Student: The target is a CpXC domain-containing protein from Bacteroidia: MRKLLCPQCKVPTLYVKNAQGERRSVYVTDDYRVVPRNEGESLEGFDLDTVYCMGCSWSGSPRRLVLR

The starting antibody Fv, with heavy (HC) and light (LC) chains each numbered sequentially, is: VH: QVQLVQSGAEVKKPGASVKVSCKASGYTFTDYYYHWVRQAPGQGLEWMGTIAAEKDKTNYAQKFQGRVSMTRDTSTSTVYMELSSLRYEDTAVYYCARDIEDDDDDYPLFGFGALAYWGQGTLVTVSS VL: QSVLTQPASVSGSPGQSITISCTGTSSDVGDMDFVSWYQQHPGKAPKLMIYEVSKRPSGVSSRFSGSKSGNTASLTISGLQAEDEADYYCFSALGDGVLVFGGGTKLTVL

Modelled complex:
Amino acid sequence: MRKLLCPQCKVPTLYVKNAQGERRSVYVTDDYRVVPRNEGESLEGFDLDTVYCMGCSWSGSPRRLVLR
Amino acid sequence: QVQLVQSGAEVKKPGASVKVSCKASGYTFTDYYYHWVRQAPGQGLEWMGTIAAEKDKTNYAQKFQGRVSMTRDTSTSTVYMELSSLRYEDTAVYYCARDIEDDDDDYPLFGFGALAYWGQGTLVTVSS
Amino acid sequence: QSVLTQPASVSGSPGQSITISCTGTSSDVGDMDFVSWYQQHPGKAPKLMIYEVSKRPSGVSSRFSGSKSGNTASLTISGLQAEDEADYYCFSALGDGVLVFGGGTKLTVL
Repeated sequence: MRKLLCPQCKVPTLYVKNAQGERRSVYVTDDYRVVPRNEGESLEGFDLDTVYCMGCSWSGSPRRLVLR
Repeated sequence: QVQLVQSGAEVKKPGASVKVSCKASGYTFTDYYYHWVRQAPGQGLEWMGTIAAEKDKTNYAQKFQGRVSMTRDTSTSTVYMELSSLRYEDTAVYYCARDIEDDDDDYPLFGFGALAYWGQGTLVTVSS
Repeated sequence: QSVLTQPASVSGSPGQSITISCTGTSSDVGDMDFVSWYQQHPGKAPKLMIYEVSKRPSGVSSRFSGSKSGNTASLTISGLQAEDEADYYCFSALGDGVLVFGGGTKLTVL
């Protein structure tokens, strides 16, 4: 299974936010599934329609992520 | 067999610029991010910035924004850091470092924030 | 500015375990998944000991382990040895391409 990458800087290291502005580290698989990076963590309450790049200022839909 | 070899020590006057090189060997140069980190005598490590070798994309620490320029030359597998308007407090050892390879099985991924390989350091002394 | 805070120094005796902390100012507990730890002996380049909180690179002794709880990451060294005497730095990727080192911790082995 392959991780999708930021279209701008090509890192797989992403996060999502909830309404309180808390962050949760994720990766996105090539079937566009948003997965918590830490096993056992919940994505309940997080906006999964917008992912944020750790390596640059890019954010957007998981559908805009790229393969290498 | 990953190697990062840096240019030699430099002595500069206040107000001058310095350009330090870091030549990579033993792997595909363009697959990785490169970082510059400095350490003033007796002080801690200070991250200066990152360059993605594939696309010449940079991120700089706010402290150095406007004074630092990081570039690369893919034909020589070399990254560069140039620091301008030098001050006495810029006296430091300057390191280049490469990010670790992600352990995913399909291909090398551009890692971020895990500095696995380091150059030997370049002493830059700013003295009048 | 936001900083990673480490104790200035820690000490331990040979054979003991010690823990070095690295505390961020952020309340985002899960976002410190990219904390790495570096050992530096005098006059040498830093060496990566732990990355992504708890992963150990090839060639690093299993006496070194990492963990996190809340906004604090920890490096634990078990079976303390004289050669572990060094400076230790945490380093974190905080998003938007921002990275920061902690201030460093001098470990003394008594």

Tutor: Every structure and outcome here is a computer prediction, and none is a laboratory measurement.

Student: What does LC D31N do in the first round?

Tutor: Computed binding stays about level, so the starting design remains. LC Asp31, in CDR-L1, only grazes target Arg23, Arg24 and Ser25, and Asn grazes just Ser25. The charge seems to matter little with so little contact.

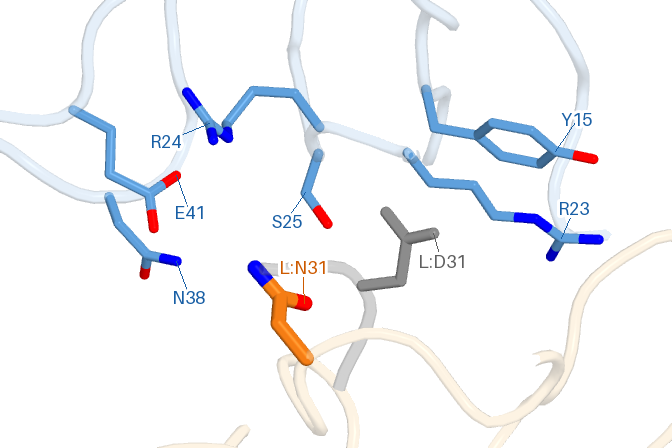
LC D31N near target Arg23, Arg24 and Ser25, with the old side chain gray, the new one orange and target residues blue. Only one of the repeated predictions is pictured each time, with dashes for its possible hydrogen bonds; the text counts only contacts that most of the models share.

Student: And LC G30F, next door?

Tutor: It is predicted to impair binding and is dropped. LC Gly30 brushes target Arg23, while the Phe variant has no reliable pose. The loop may need glycine's flexibility or small size.

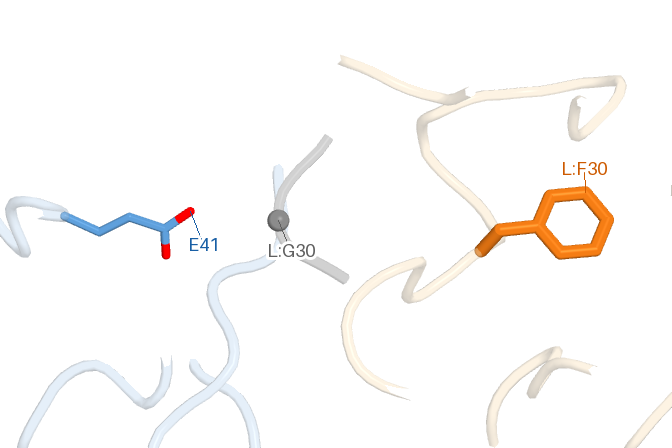
LC G30F laid onto the earlier design's pose, with target Glu41.

Student: What about HC G111N, in CDR-H3?

Tutor: The modelled interaction gets stronger, making this the best design so far. HC Gly111 has no consistent target contact, and Asn only skims target Thr13 and Arg37. Nearby, though, HC Leu109 gains packing against target Lys3 and Leu5, and HC Phe110 against target Val11. Asn may settle the loop, outweighing a lost backbone hydrogen bond between LC Asp96 and target Cys53.

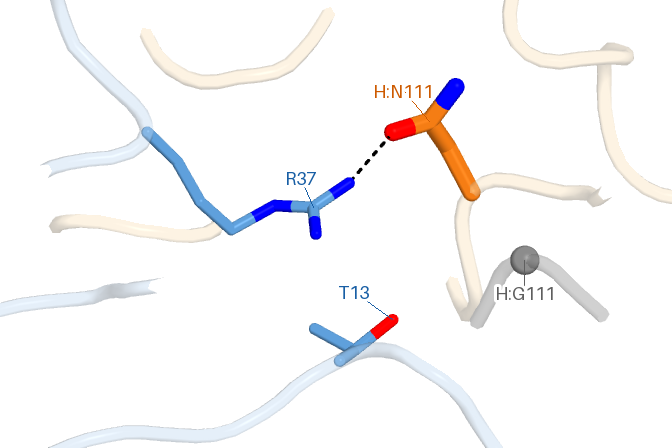
HC G111N with target Thr13 and Arg37, the old binder laid onto the new pose.

Student: With Asn111 carried forward, how does LC G97T fare?

Tutor: Computed binding goes down sharply. LC Gly97, in CDR-L3, makes a backbone-to-backbone hydrogen bond with target Met54. With Thr, the binder cannot be placed with confidence; perhaps a branched side chain obstructs that close approach.

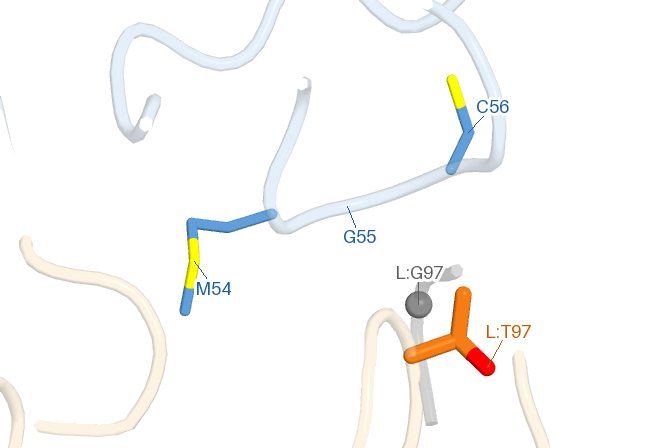
LC G97T beside target Met54, Gly55 and Cys56.

Student: And LC G97E?

Tutor: This is expected to reduce affinity greatly, and again no dependable pose emerges. Two quite different side chains do poorly, suggesting that the bond to target Met54 needs glycine's compactness or backbone angles. LC Gly97 stays.

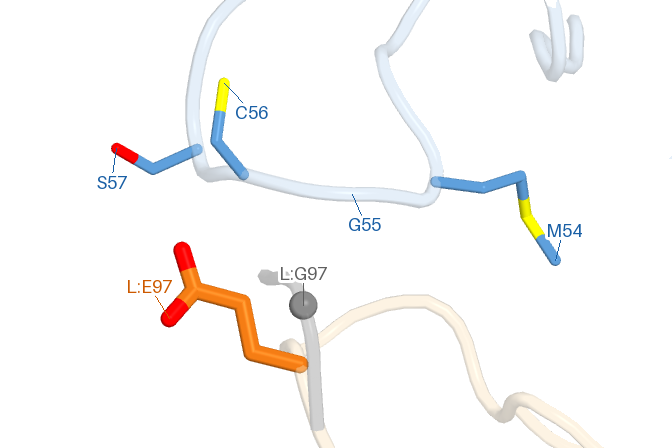
LC G97E beside target Met54, Gly55, Cys56 and Ser57.

Student: What happens with HC L109I?

Tutor: The modelled interaction gets weaker, so Leu stays. HC Leu109 rests against target Lys3, Leu5 and Pro12; Ile keeps two of these but misses Leu5. HC Phe110 also loses target Pro12. Ile is just as hydrophobic but branches nearer the backbone, so shape is the likely difference.

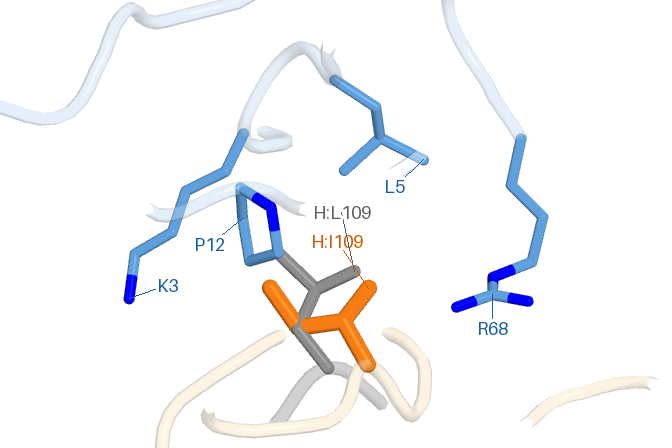
HC L109I with target Lys3, Leu5 and Pro12.

Student: How about LC D33W, in CDR-L1?

Tutor: It is predicted to improve binding and becomes the best design so far. LC Asp33 hydrogen-bonds to target Ser25 and Asn38 but lies near the similarly charged Glu41. Trp instead spreads across target Tyr15, Arg23, Ser25 and Met54. Broad packing and relief of repulsion plausibly repay the lost hydrogen bonds. HC Asp102 also gains a salt bridge with target Arg37.

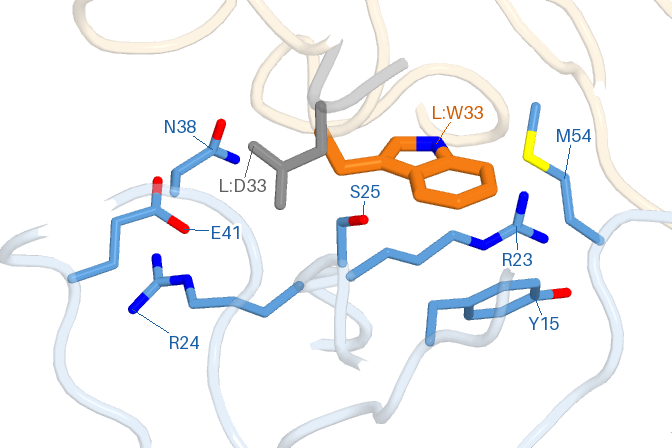
LC D33W among target Tyr15, Arg23, Ser25, Asn38, Glu41 and Met54.

Student: Keeping Trp33, what does HC F110V do?

Tutor: Computed binding goes down, and the edit is set aside. HC Phe110 covers target Val11 and Pro12. Val gives up that packing, making a backbone hydrogen bond to target Thr13 instead, and HC Leu109 loses target Leu5. Val is probably too small to cover this nonpolar patch.

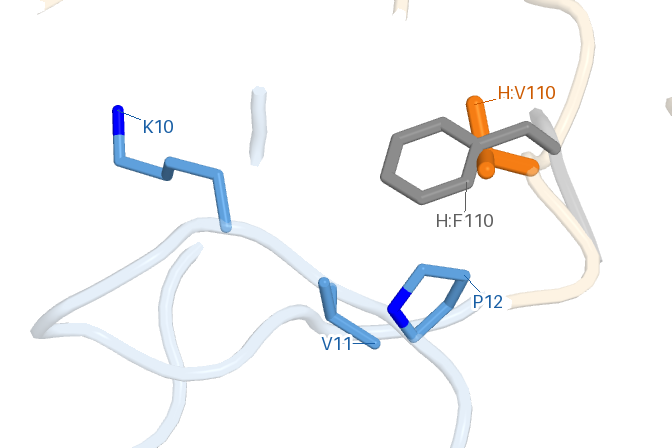
HC F110V near target Lys10, Val11 and Pro12.

Student: And HC D102Y, in the same loop?

Tutor: The modelled interaction gets much weaker. HC Asp102 forms salt bridges with target Lys3 and Arg37, whereas Tyr merely brushes target Pro12, Thr13 and Arg37. The pose moves, and HC Leu109 and Phe110 each lose some packing. A small acid seems to suit the two positive partners, so Asp stays.

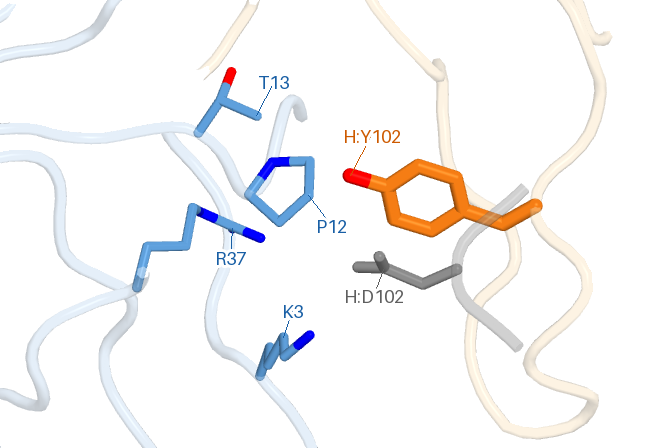
HC D102Y with target Lys3, Pro12, Thr13 and Arg37.

Student: What comes of HC F112Q?

Tutor: It is predicted to impair binding severely. HC Phe112 lies against target Val11, Met54 and Gly55, while its backbone hydrogen-bonds to target Thr13. The Gln variant yields no trustworthy pose. A polar amide is presumably a poor substitute for a ring on this largely nonpolar surface.

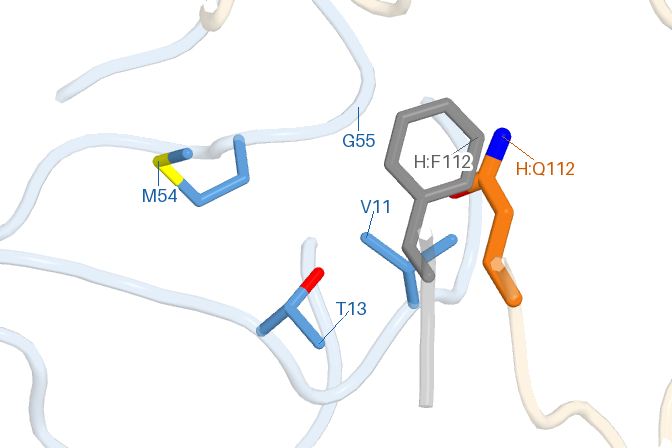
HC F112Q with target Val11, Thr13, Met54 and Gly55.

Student: What about the hydrophobic option, HC F112L?

Tutor: Computed binding goes far down here too. Leu loses the ring's packing and only grazes target Thr13. The binder shifts, parting HC Tyr33 from target Val11 and HC Asp102 from target Lys3. Together with Gln, this suggests that the site needs Phe's size and flat shape as well as its hydrophobicity. Phe stays.

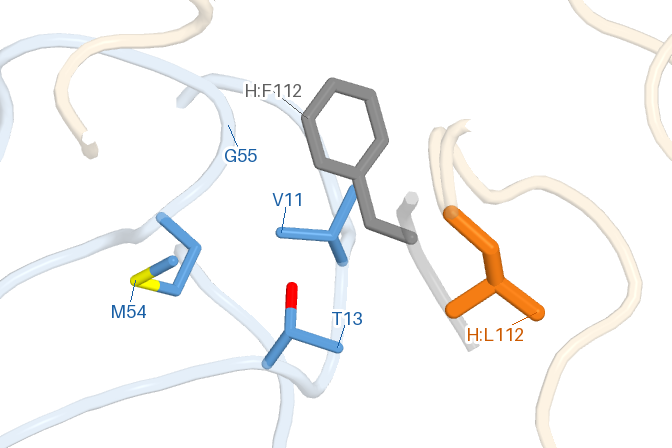
HC F112L with target Val11, Thr13, Met54 and Gly55.

Student: How does HC F110D turn out?

Tutor: It is expected to reduce affinity substantially and is dropped. Asp forms salt bridges with target Lys3 and Arg37 and still touches Pro12, but loses Val11. The pose changes, breaking the bridge from HC Asp102 to target Lys3 and the hydrogen bond from HC Tyr33 to the target Cys9 backbone. As with Val, new polar contacts apparently cannot replace the ring.

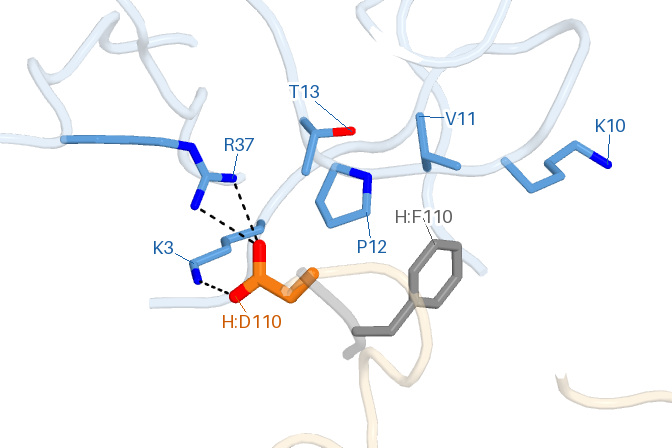
HC F110D with target Lys3, Val11, Pro12 and Arg37.

Student: And LC D28E, in CDR-L1?

Tutor: The modelled interaction gets stronger, giving a new best design so far. Both Asp and Glu hydrogen-bond to target Arg23 through their backbone, so that contact doesn't explain it. Elsewhere, LC Asp31 gains a salt bridge with target Arg23 and the LC Trp33 backbone bonds to target Asn38, while LC Leu94 loses its bond to Arg23. The benefit may come from subtly repositioning the loop.

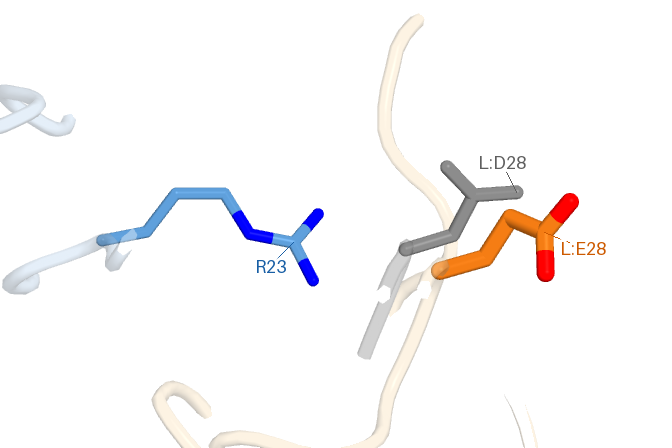
LC D28E beside target Arg23.

Student: With Glu28 in place, what does LC D31N do now?

Tutor: This time it is expected to enhance affinity, and it joins the best design so far. Asn gives up Asp's salt bridge and packing with target Arg23 but keeps the hydrogen bond to its backbone. LC Leu94 regains its backbone bond to Arg23 as LC Glu28 loses its own. These exchanges don't clearly explain the gain, but the first round's neutral result shows that an edit's predicted effect depends on the rest of the design.

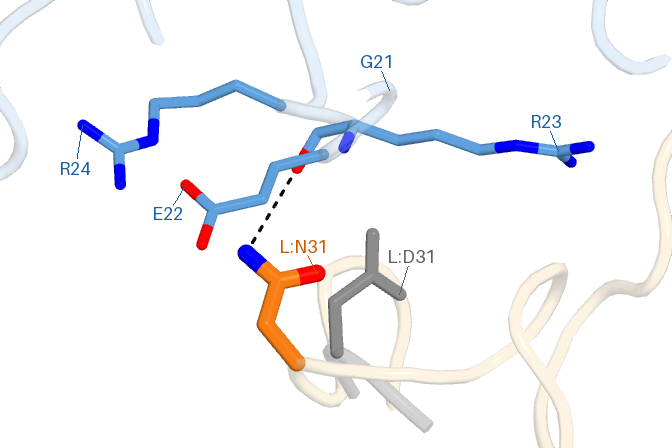
LC D31N near target Glu22, Arg23 and Arg24.

Student: What if LC W33D restores the original residue?

Tutor: Computed binding goes down steeply. Asp makes a salt bridge with target Arg24 and a hydrogen bond to the Ser25 backbone, but loses Trp's packing against Tyr15, Arg23 and Met54. It also brings negative charge back near target Glu41. The reversal supports keeping Trp.

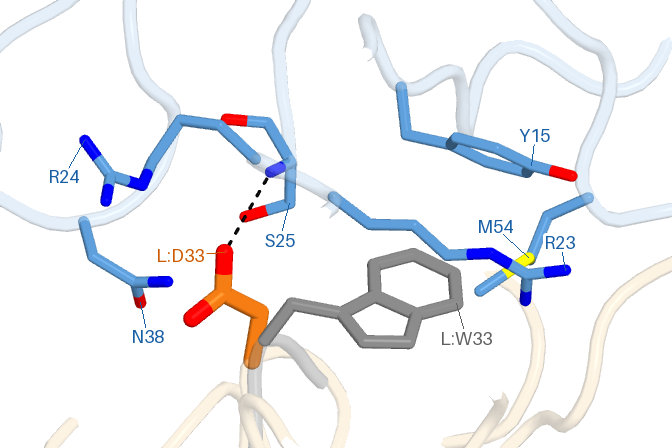
LC W33D among target Tyr15, Arg23, Arg24, Ser25 and Met54.

Student: And the uncharged LC W33Q?

Tutor: That is predicted to impair binding heavily, so Trp stays. Gln hydrogen-bonds to target Ser25 and Asn38 and leans on Arg23 and Arg24, yet misses Tyr15 and Met54. HC Phe112 also loses target Met54. Since Gln carries no charge, repulsion alone is unlikely to explain Asp's result; the broad ring itself seems important.

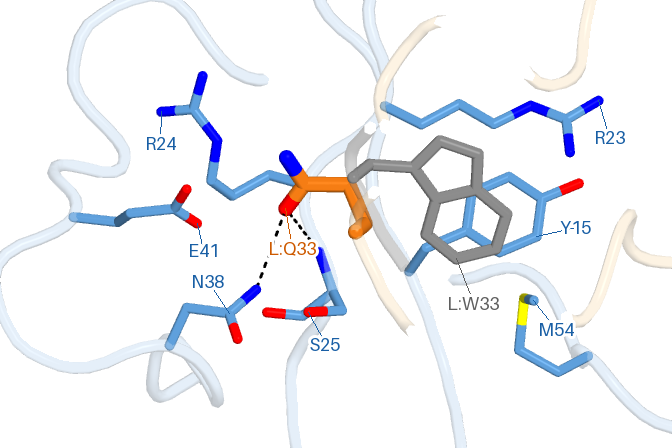
LC W33Q among target Tyr15, Arg23, Ser25, Asn38 and Met54.

Student: What about LC L94W, in CDR-L3?

Tutor: The modelled interaction gets far weaker, and Leu is retained. Either residue hydrogen-bonds to target Arg23 through its backbone, and the larger ring adds no packing of its own. LC Trp33 loses its backbone bond to target Asn38. Crowding is possible, but the contacts don't account for so large a drop.

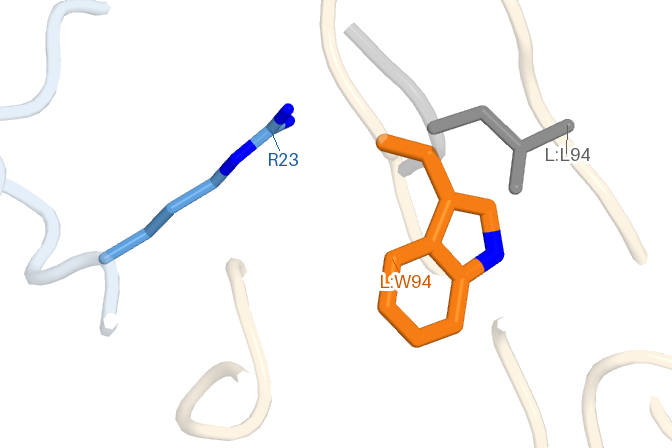
LC L94W beside target Arg23.

Student: How does HC Y107E fare?

Tutor: Computed binding is essentially unchanged, so the edit isn't kept. HC Tyr107, in CDR-H3, rests against target Arg2, and Glu forms a salt bridge with it instead. HC Asp105 also gains a bridge to target Lys3. Arginine offers both a packing surface and a charge, which may be why either residue serves.

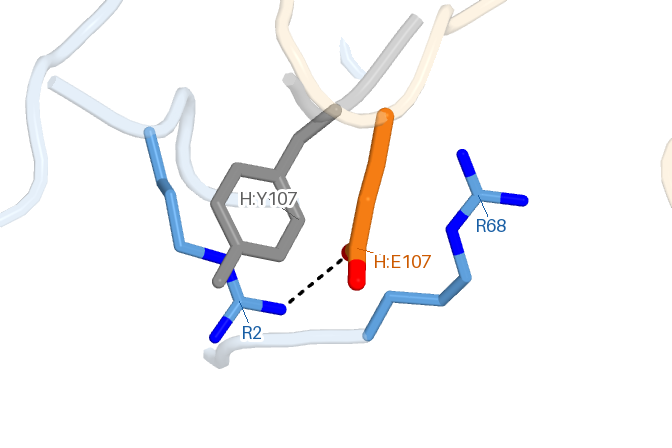
HC Y107E with target Arg2 and Arg68.

Student: Which design is best overall?

Tutor: The one carrying HC G111N and LC D28E+D31N+D33W. It is expected to enhance affinity greatly over the start, and its predicted interface is confident: VH: QVQLVQSGAEVKKPGASVKVSCKASGYTFTDYYYHWVRQAPGQGLEWMGTIAAEKDKTNYAQKFQGRVSMTRDTSTSTVYMELSSLRYEDTAVYYCARDIEDDDDDYPLFNFGALAYWGQGTLVTVSS VL: QSVLTQPASVSGSPGQSITISCTGTSSEVGNMWFVSWYQQHPGKAPKLMIYEVSKRPSGVSSRFSGSKSGNTASLTISGLQAEDEADYYCFSALGDGVLVFGGGTKLTVL

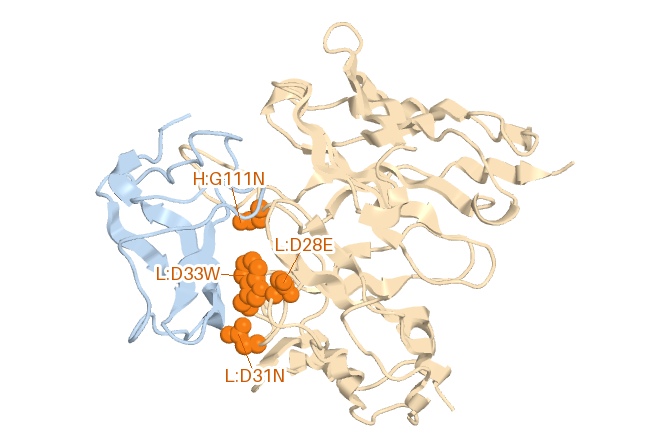
The whole final complex, with the target pale blue, the binder pale orange and side chains that differ from the start as orange spheres.

Student: So what does this target want from a binder?

Tutor: The predictions favor well-fitted nonpolar packing. In CDR-H3, that means HC Leu109 on target Lys3, Leu5 and Pro12, HC Phe110 on target Val11 and Pro12, and HC Phe112 on target Val11, Met54 and Gly55. LC Trp33 supplies another broad ring across target Tyr15, Arg23, Ser25 and Met54.

Around these, they favor an acid at HC 102 for target Lys3, and Asn at HC 111, which in the final design hydrogen-bonds to target Arg37. LC Glu28 and Asn31 suit the region around target Arg23, though Asn's advantage depends on context. Glycine is preferred at LC 97, against the target Met54 backbone, and at LC 30, while HC 107 accepts Tyr or Glu.

They argue against replacing those glycines, adding bulk at LC 94, changing the branching at HC 109, or trading the rings at HC 110, HC 112 and LC 33 for smaller or polar side chains, even when that brings new hydrogen bonds or salt bridges.